# Tuning an antibody against a bacterial integrase

The target is a site-specific integrase from Betaproteobacteria, possibly just one domain of it. The binder is an antibody Fv, numbered sequentially along each chain. Structures and binding effects here are model predictions, so experiments might show something different.

Target sequence: MTPLRQQMVDAMQVRGLAVRTQQTYVDALARMAKYYGRSPAQLDAAQIEAYMLHLSKDLRRSFSTINQVSSASRFLFRHVLD

Starting design: VH: QVQLVQSGAEVQKPGASVKVSCKASGYTFSESSINWVRQATGQGLEWMGWMDNFMGVIGYAQKFQGRVTLTRNTSISTAYMELTSLRSEDTAVYYCATVYRDYKRGKEDEYYWGQGTLVTVSS VL: DIQLTQSPSSLSASVGDSVTITCRASQGIGRYLAWYQQRPGKVPEVLIYAASRLESGVPSRFSGSGSGTDFTLTISSLQPEDVATYYCQKDGYGPFTFGQGTRLEIK

The two are predicted to dock like this:
Amino acid sequence: MTPLRQQMVDAMQVRGLAVRTQQTYVDALARMAKYYGRSPAQLDAAQIEAYMLHLSKDLRRSFSTINQVSSASRFLFRHVLD
Amino acid sequence: QVQLVQSGAEVQKPGASVKVSCKASGYTFSESSINWVRQATGQGLEWMGWMDNFMGVIGYAQKFQGRVTLTRNTSISTAYMELTSLRSEDTAVYYCATVYRDYKRGKEDEYYWGQGTLVTVSS
Amino acid sequence: DIQLTQSPSSLSASVGDSVTITCRASQGIGRYLAWYQQRPGKVPEVLIYAASRLESGVPSRFSGSGSGTDFTLTISSLQPEDVATYYCQKDGYGPFTFGQGTRLEIK
């Protein structure tokens, strides 16, 4: 596990996020990273919004799935990177 | 300054494997991804795959699926590409490359390439 | 994987000319396209990213345009140092496929 990925896990645990929520955030960020071929740490807000639009428009994913990306991204940038 | 330094040239026989290293410096390795690209002599560029150093997520080009393995060692800021079942058509210069955005600056992608590693496959 | 097809495969032009190289994607890629220059014996260097944004330090005679499936690189007022092979690459999201390249020579 990378130091930065470990920092994210630690931040979620310290804030008392449920284990299922932690896995949901990690999975959402991993899928976004796979889509872009870039670290989530290297993405900006416009890219994250474009990915959420892609999930909605092209992949027809649920509102819940799109919200997972939004929540995980805000957590990453607010508590791990910022 | 950001720098990607690759391991030296390799000569291999058909059927063998090769592992090329790419050591990064001048930026936070764990916040980036490394792409691997090859170029046979006199030929075009061919994207092989990438690895995200933060999450460890990997994407491979279809052509190389099953023969290429990407790994990293974050403690020494080094990425690796291993290509197996080598054939003569795998003779090429292999590059690592990154697109890096310093999030503290917030805006512009910066592109860096390693110097290339010649891998020669001959019988 | 997405395929990128460049036209022409090679071209020859004079100093001072303007040339256009096209890149066509097999499916829509928005503005996620980069252009690279590879001079003989050198590593590739990015010229343009996000279809039209000039990389720092790249002369303004280079410009890019397009979105969706059709993209162009324009080099105005060719200089002798522009002898190179030019590649488009899908960027932004994977796969990061390259076009086959366009070889530019100066007459």

The antibody sits over the target's loop from Gly37 to Asp44 and the neighboring helices. In CDR-H2, heavy-chain Phe54 and Met55 rest on a largely hydrophobic patch that includes target Leu4, Val26, Leu29 and Pro40. In CDR-H3, heavy-chain Arg101 and Asp109 form salt bridges with target Asp44 and Arg38, respectively. CDR-L3 lies against target Tyr35, Tyr36 and Gly37.

Each round modifies the parent sequence, meaning the best design so far, and is compared with it.

## Round 1: Heavy-chain serine 32 to proline

By the model's reckoning, the proline variant binds about as well as the parent sequence, which stays in place. In CDR-H1, serine only grazes target Ser39 and Gln42, and proline makes no lasting contact. Heavy-chain Glu31 loses contacts while heavy-chain Asn53 gains hydrogen bonds, so the effects may cancel.

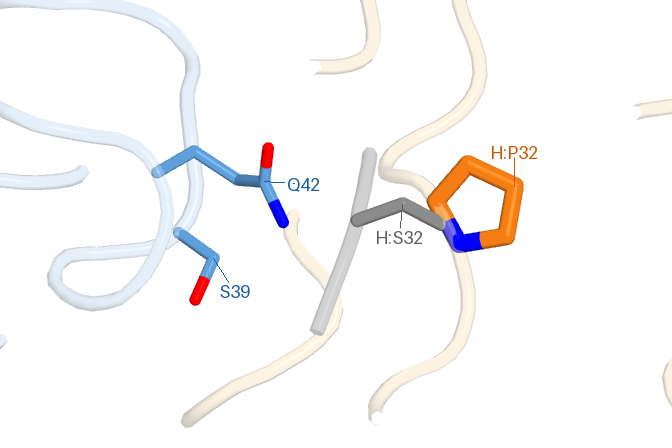
Heavy-chain serine 32 (gray, old) to proline (orange, new), with target Ser39 and Gln42 in blue. Each close-up shows one of several predicted models, with close polar atoms joined by dashes; the discussion ignores those that don't recur across predictions.

## Round 2: Heavy-chain arginine 101 to tryptophan

Predicted binding deteriorates with tryptophan, and the change is dropped. Although close to the like-charged target Arg38, arginine pairs with target Asp44 and hydrogen-bonds to Gln42 and Gln47. Tryptophan cannot replace that salt bridge, a plausible cause of the loss, but its placement is too uncertain to interpret.

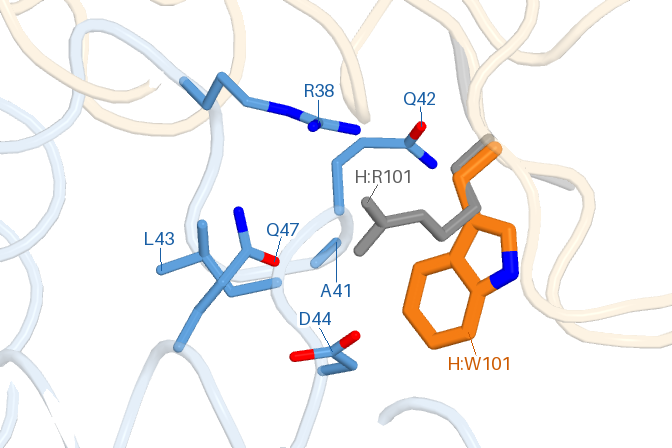
Heavy-chain arginine 101 to tryptophan, with target Arg38, Gln42, Asp44 and Gln47.

## Round 3: Light-chain tyrosine 32 to tryptophan

The model flags this change as possibly neutral for affinity, and it is not kept. The CDR-L1 tyrosine merely brushes target Tyr36 and Ala50, and the larger ring finds no steady partner.

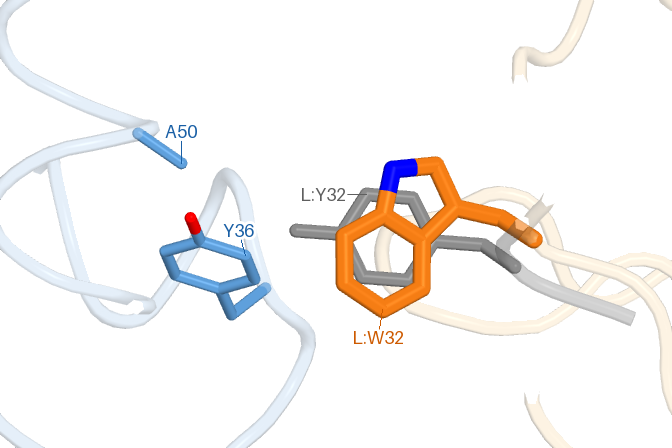
Light-chain tyrosine 32 to tryptophan, with target Tyr36 and Ala50.

## Round 4: Light-chain glycine 30 to lysine

With lysine here, the complex is predicted to form more readily, and this variant becomes the parent sequence. Glycine has no steady contact, and lysine only just reaches target Ala50. Elsewhere, heavy-chain Trp50 gains packing on target Arg38. Lysine adds reach and positive charge to CDR-L1, but its faint contact does not explain the gain.

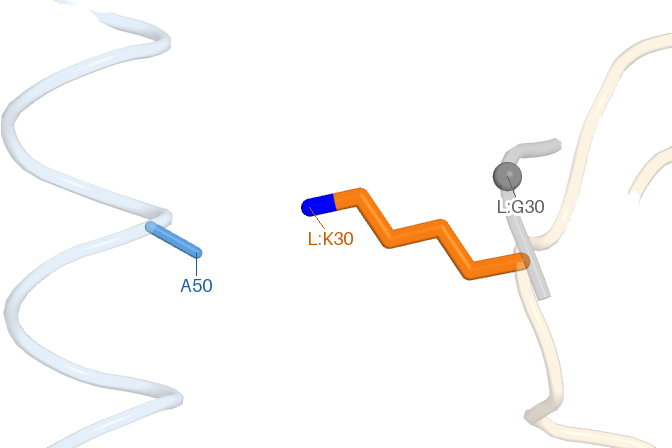
Light-chain glycine 30 to lysine, with target Ala50.

## Round 5: Heavy-chain serine 33 to glutamine

With glutamine in this CDR-H1 position, predicted affinity will probably stay put, so serine remains. Both residues hydrogen-bond to the backbone of target Ser39. The longer glutamine also leans on target Arg38, with no evident benefit.

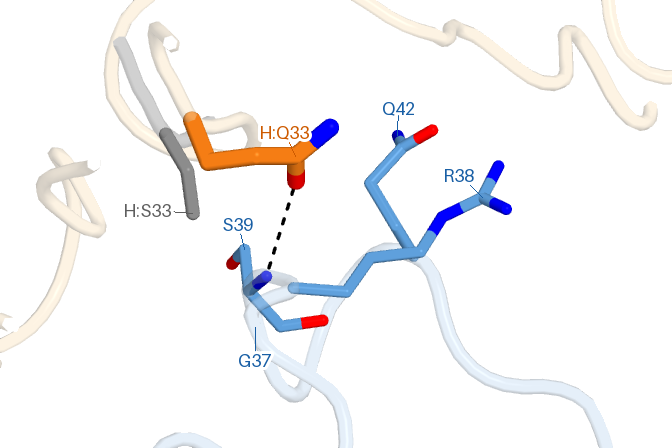
Heavy-chain serine 33 to glutamine, with target Arg38 and Ser39.

## Round 6: Light-chain glycine 92 to isoleucine

The model rates the isoleucine variant about level with the parent sequence, and it is set aside. Glycine in CDR-L3 skims target Tyr36, whereas isoleucine packs against both Tyr36 and Arg38. New backbone hydrogen bonds appear nearby, but heavy-chain Arg101 loses its bond to target Gln47. Added contacts need not mean a net gain.

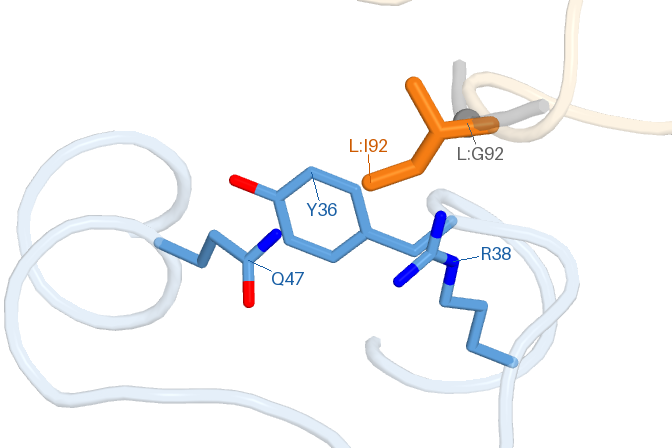
Light-chain glycine 92 to isoleucine, with target Tyr36, Arg38 and Gln47.

## Round 7: Heavy-chain serine 30 to methionine

Computed binding weakens with methionine, so serine stays. Methionine turns a glancing CDR-H1 contact with target Leu4 into real packing. However, heavy-chain Glu31 loses a backbone hydrogen bond to target Ser39, and heavy-chain Val57 leaves target Lys34. The longer hydrophobic side chain may unsettle the surrounding fit.

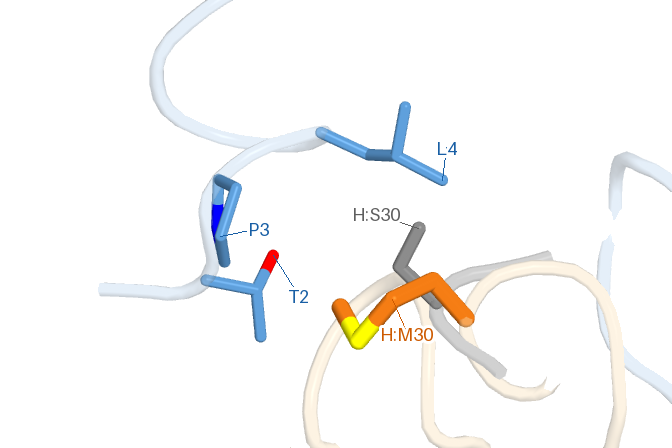
Heavy-chain serine 30 to methionine, with target Thr2, Pro3 and Leu4.

## Round 8: Heavy-chain tyrosine 103 to phenylalanine

The prediction points to an affinity gain, and phenylalanine is carried forward. The CDR-H3 tyrosine hardly meets target Ala41, while phenylalanine lies against target Gln42, Leu43 and Asp44. Without a hydroxyl needing water or a bonding partner, the ring can presumably settle closer to the loop.

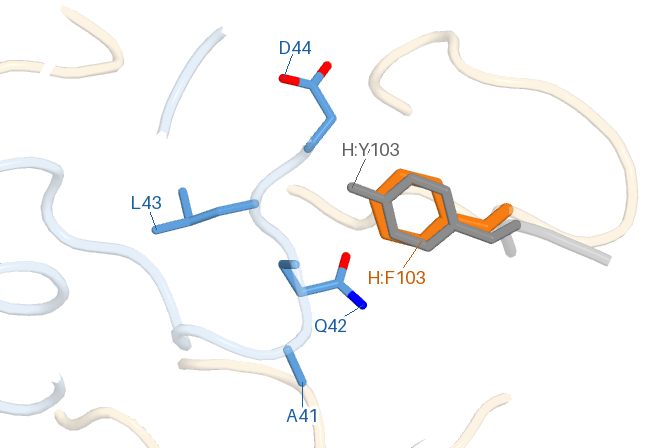
Heavy-chain tyrosine 103 to phenylalanine, with target Ala41 through Asp44.

## Round 9: Heavy-chain serine 30 to aspartate

Given aspartate, the modelled complex forms far more readily, and the change joins the parent sequence. Where serine grazes target Leu4, aspartate packs on it and hydrogen-bonds to its backbone. Leu4 lies in the first turn of a helix, where unpaired backbone NH groups welcome a carboxylate. That may be why aspartate helps where methionine, offering only packing, does not.

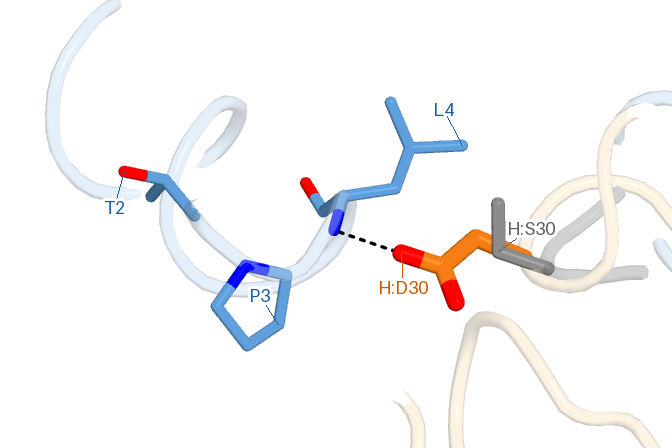
Heavy-chain serine 30 to aspartate, with target Thr2, Pro3 and Leu4.

## Round 10: Heavy-chain aspartate 52 to asparagine and light-chain tyrosine 93 to glutamine

With both changes, affinity is expected to fall sharply, and neither is kept. Asparagine in CDR-H2 still touches target Ser39 but lacks aspartate's hydrogen bond to it. Glutamine in CDR-L3 still packs on target Tyr35, though without an aromatic ring. Either could be costly, and the pairing prevents assigning blame.

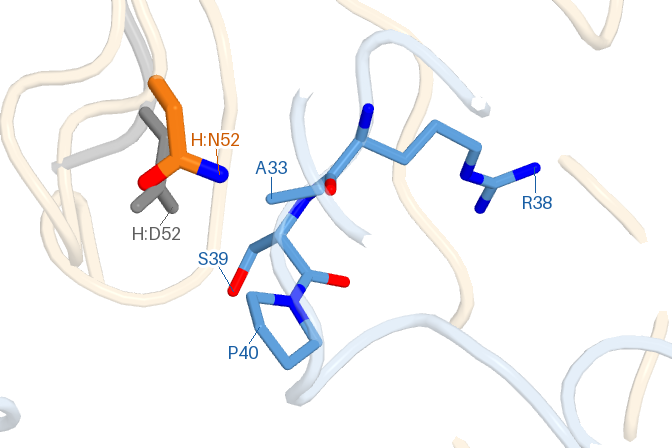
Heavy-chain aspartate 52 to asparagine, with target Ala33, Arg38, Ser39 and Pro40.

## Round 11: Light-chain aspartate 91 to isoleucine and light-chain tyrosine 93 to alanine

By the model's estimate, this variant is a far weaker binder, so the parent sequence stands. Isoleucine gives up aspartate's salt bridge with target Arg38, and alanine scarcely reaches target Tyr35, where tyrosine packs. Light-chain Gly94 also loses its backbone bond to that residue. CDR-L3 seems to lose both charge pairing and packing, though their shares cannot be separated.

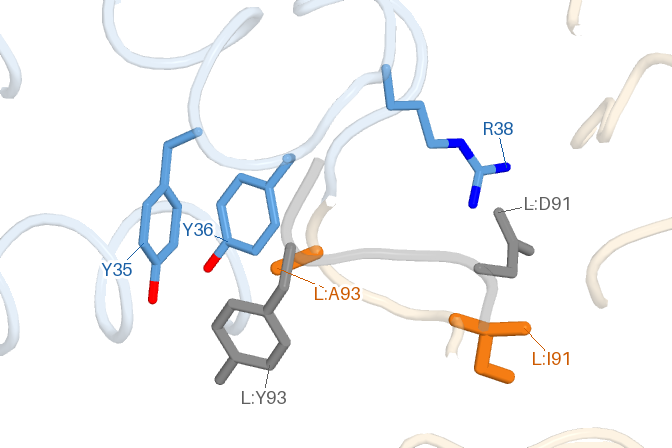
Light-chain aspartate 91 to isoleucine and tyrosine 93 to alanine, with target Tyr35, Tyr36 and Arg38.

## Round 12: Light-chain tyrosine 32 to phenylalanine

Modelled binding declines, and tyrosine is retained. Tyrosine by now packs on target Tyr36, and phenylalanine touches both Tyr35 and Tyr36. Heavy-chain Glu31 loses contact with target Gln42 and Leu81, while light-chain Lys30 gains a salt bridge to target Asp58. These shifts do not clearly explain the decline, especially as tryptophan is tolerated in round 3.

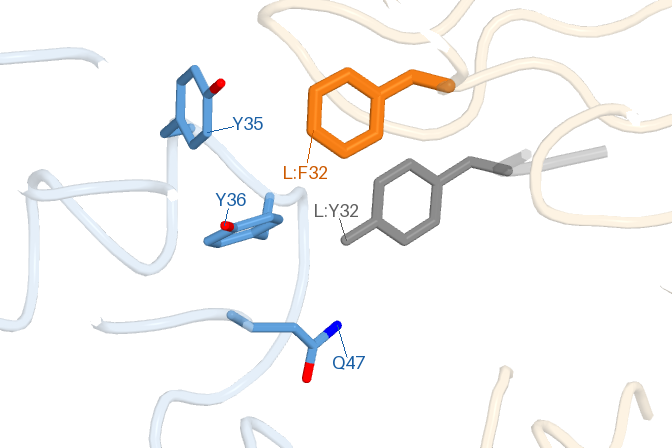
Light-chain tyrosine 32 to phenylalanine, with target Tyr35, Tyr36 and Gln47.

## Round 13: Heavy-chain aspartate 30 to phenylalanine

The model signals a large affinity loss, so aspartate stays. Phenylalanine keeps the packing on target Leu4 but cannot hydrogen-bond to its backbone. As with methionine, heavy-chain Val57 leaves target Lys34. Together, the variants suggest that this helix end prefers a short, polar partner.

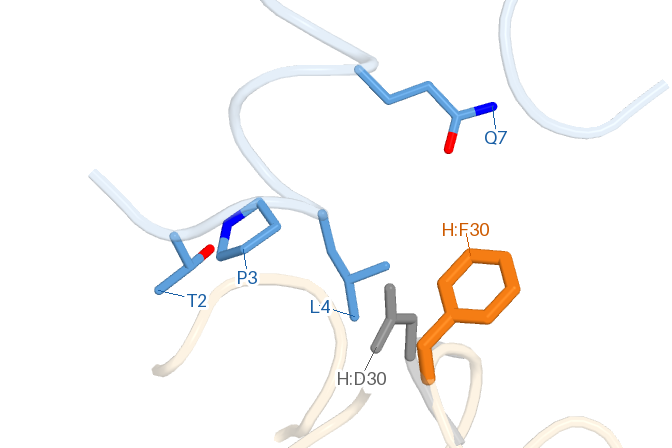
Heavy-chain aspartate 30 to phenylalanine, with target Thr2, Pro3, Leu4 and Gln7.

## Round 14: Heavy-chain glutamate 31 to tyrosine

If tyrosine takes this place, the complex is predicted to form less readily, and the change is discarded. Both residues make backbone hydrogen bonds to target Ser39 and Gln42 and pack on Ala41 and Leu81, and tyrosine adds Leu4. The contacts leave the loss unexplained, although removing a negative charge or adding bulk could matter.

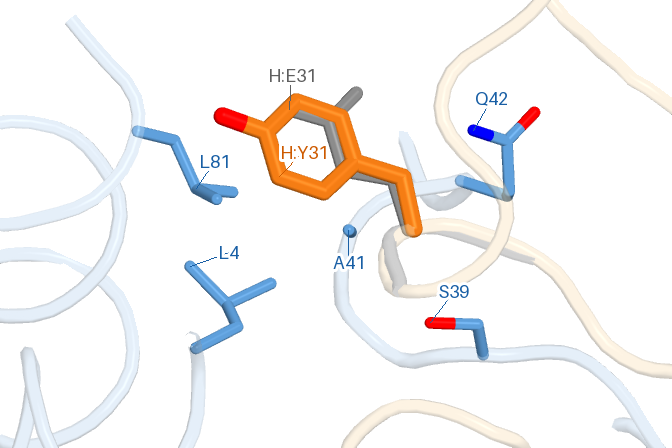
Heavy-chain glutamate 31 to tyrosine, with target Leu4, Ser39, Ala41, Gln42 and Leu81.

## Round 15: Heavy-chain phenylalanine 54 to valine and light-chain phenylalanine 96 to lysine

With this pair, predicted affinity rises, and both changes are kept. Valine preserves packing on target Leu4 and Pro40, gives up Leu76, and makes backbone hydrogen bonds to Thr2 and Arg5. Its smaller size may let CDR-H2 approach more closely. In CDR-L3, lysine replaces a ring that no longer has a steady contact and hydrogen-bonds to the backbone of target Gly37.

Neither change can be credited alone. The gain comes even though heavy-chain Asp30 and Glu31 lose their hydrogen bonds to target Leu4 and Gln42, respectively.

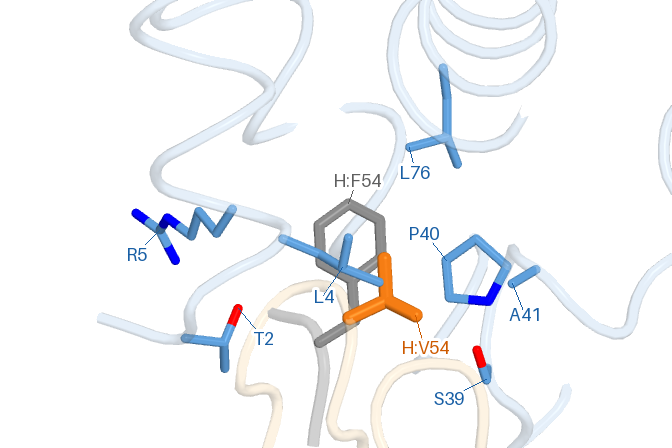
Heavy-chain phenylalanine 54 to valine, with target Thr2, Leu4, Arg5, Pro40 and Leu76.

## The resulting design

The best design overall comes from round 15 and is predicted to bind far better than the start, with a confidently modelled interface. It carries heavy-chain Asp30, Val54 and Phe103, plus light-chain Lys30 and Lys96.

Final design: VH: QVQLVQSGAEVQKPGASVKVSCKASGYTFDESSINWVRQATGQGLEWMGWMDNVMGVIGYAQKFQGRVTLTRNTSISTAYMELTSLRSEDTAVYYCATVYRDFKRGKEDEYYWGQGTLVTVSS VL: DIQLTQSPSSLSASVGDSVTITCRASQGIKRYLAWYQQRPGKVPEVLIYAASRLESGVPSRFSGSGSGTDFTLTISSLQPEDVATYYCQKDGYGPKTFGQGTRLEIK

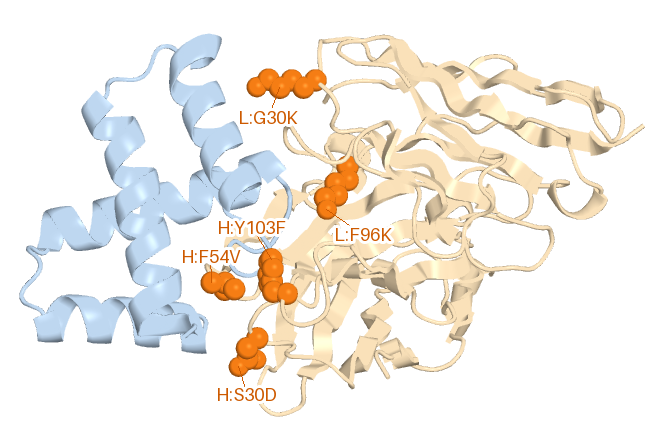
The final complex, with the target pale blue, the binder pale orange and the changed side chains as orange spheres.

## What this target wants

At the helix start around target Leu4, the predictions favor a short acidic residue at heavy-chain 30, although its hydrogen bond does not persist in the final model. Beside it, heavy-chain Val54 and Met55 supply hydrophobic packing and backbone hydrogen bonds.

Along the target's central loop, they favor heavy-chain Arg101 facing Asp44 and a plain aromatic ring at heavy-chain 103. Heavy-chain Asp109 pairs with target Arg38 but is never varied. Light-chain Lys30 is also favored, and finally reaches target His54 and Asp58.

The evidence for heavy-chain Asp52 and Val54 and light-chain Asp91, Tyr93 and Lys96 comes only from paired changes, so it is less certain.

The predictions argue against large hydrophobic residues at heavy-chain 30, aromatic replacements for heavy-chain Glu31 or Arg101, and phenylalanine at light-chain 32. Extra packing alone often brings no predicted gain, so preserve the charged and polar partners first.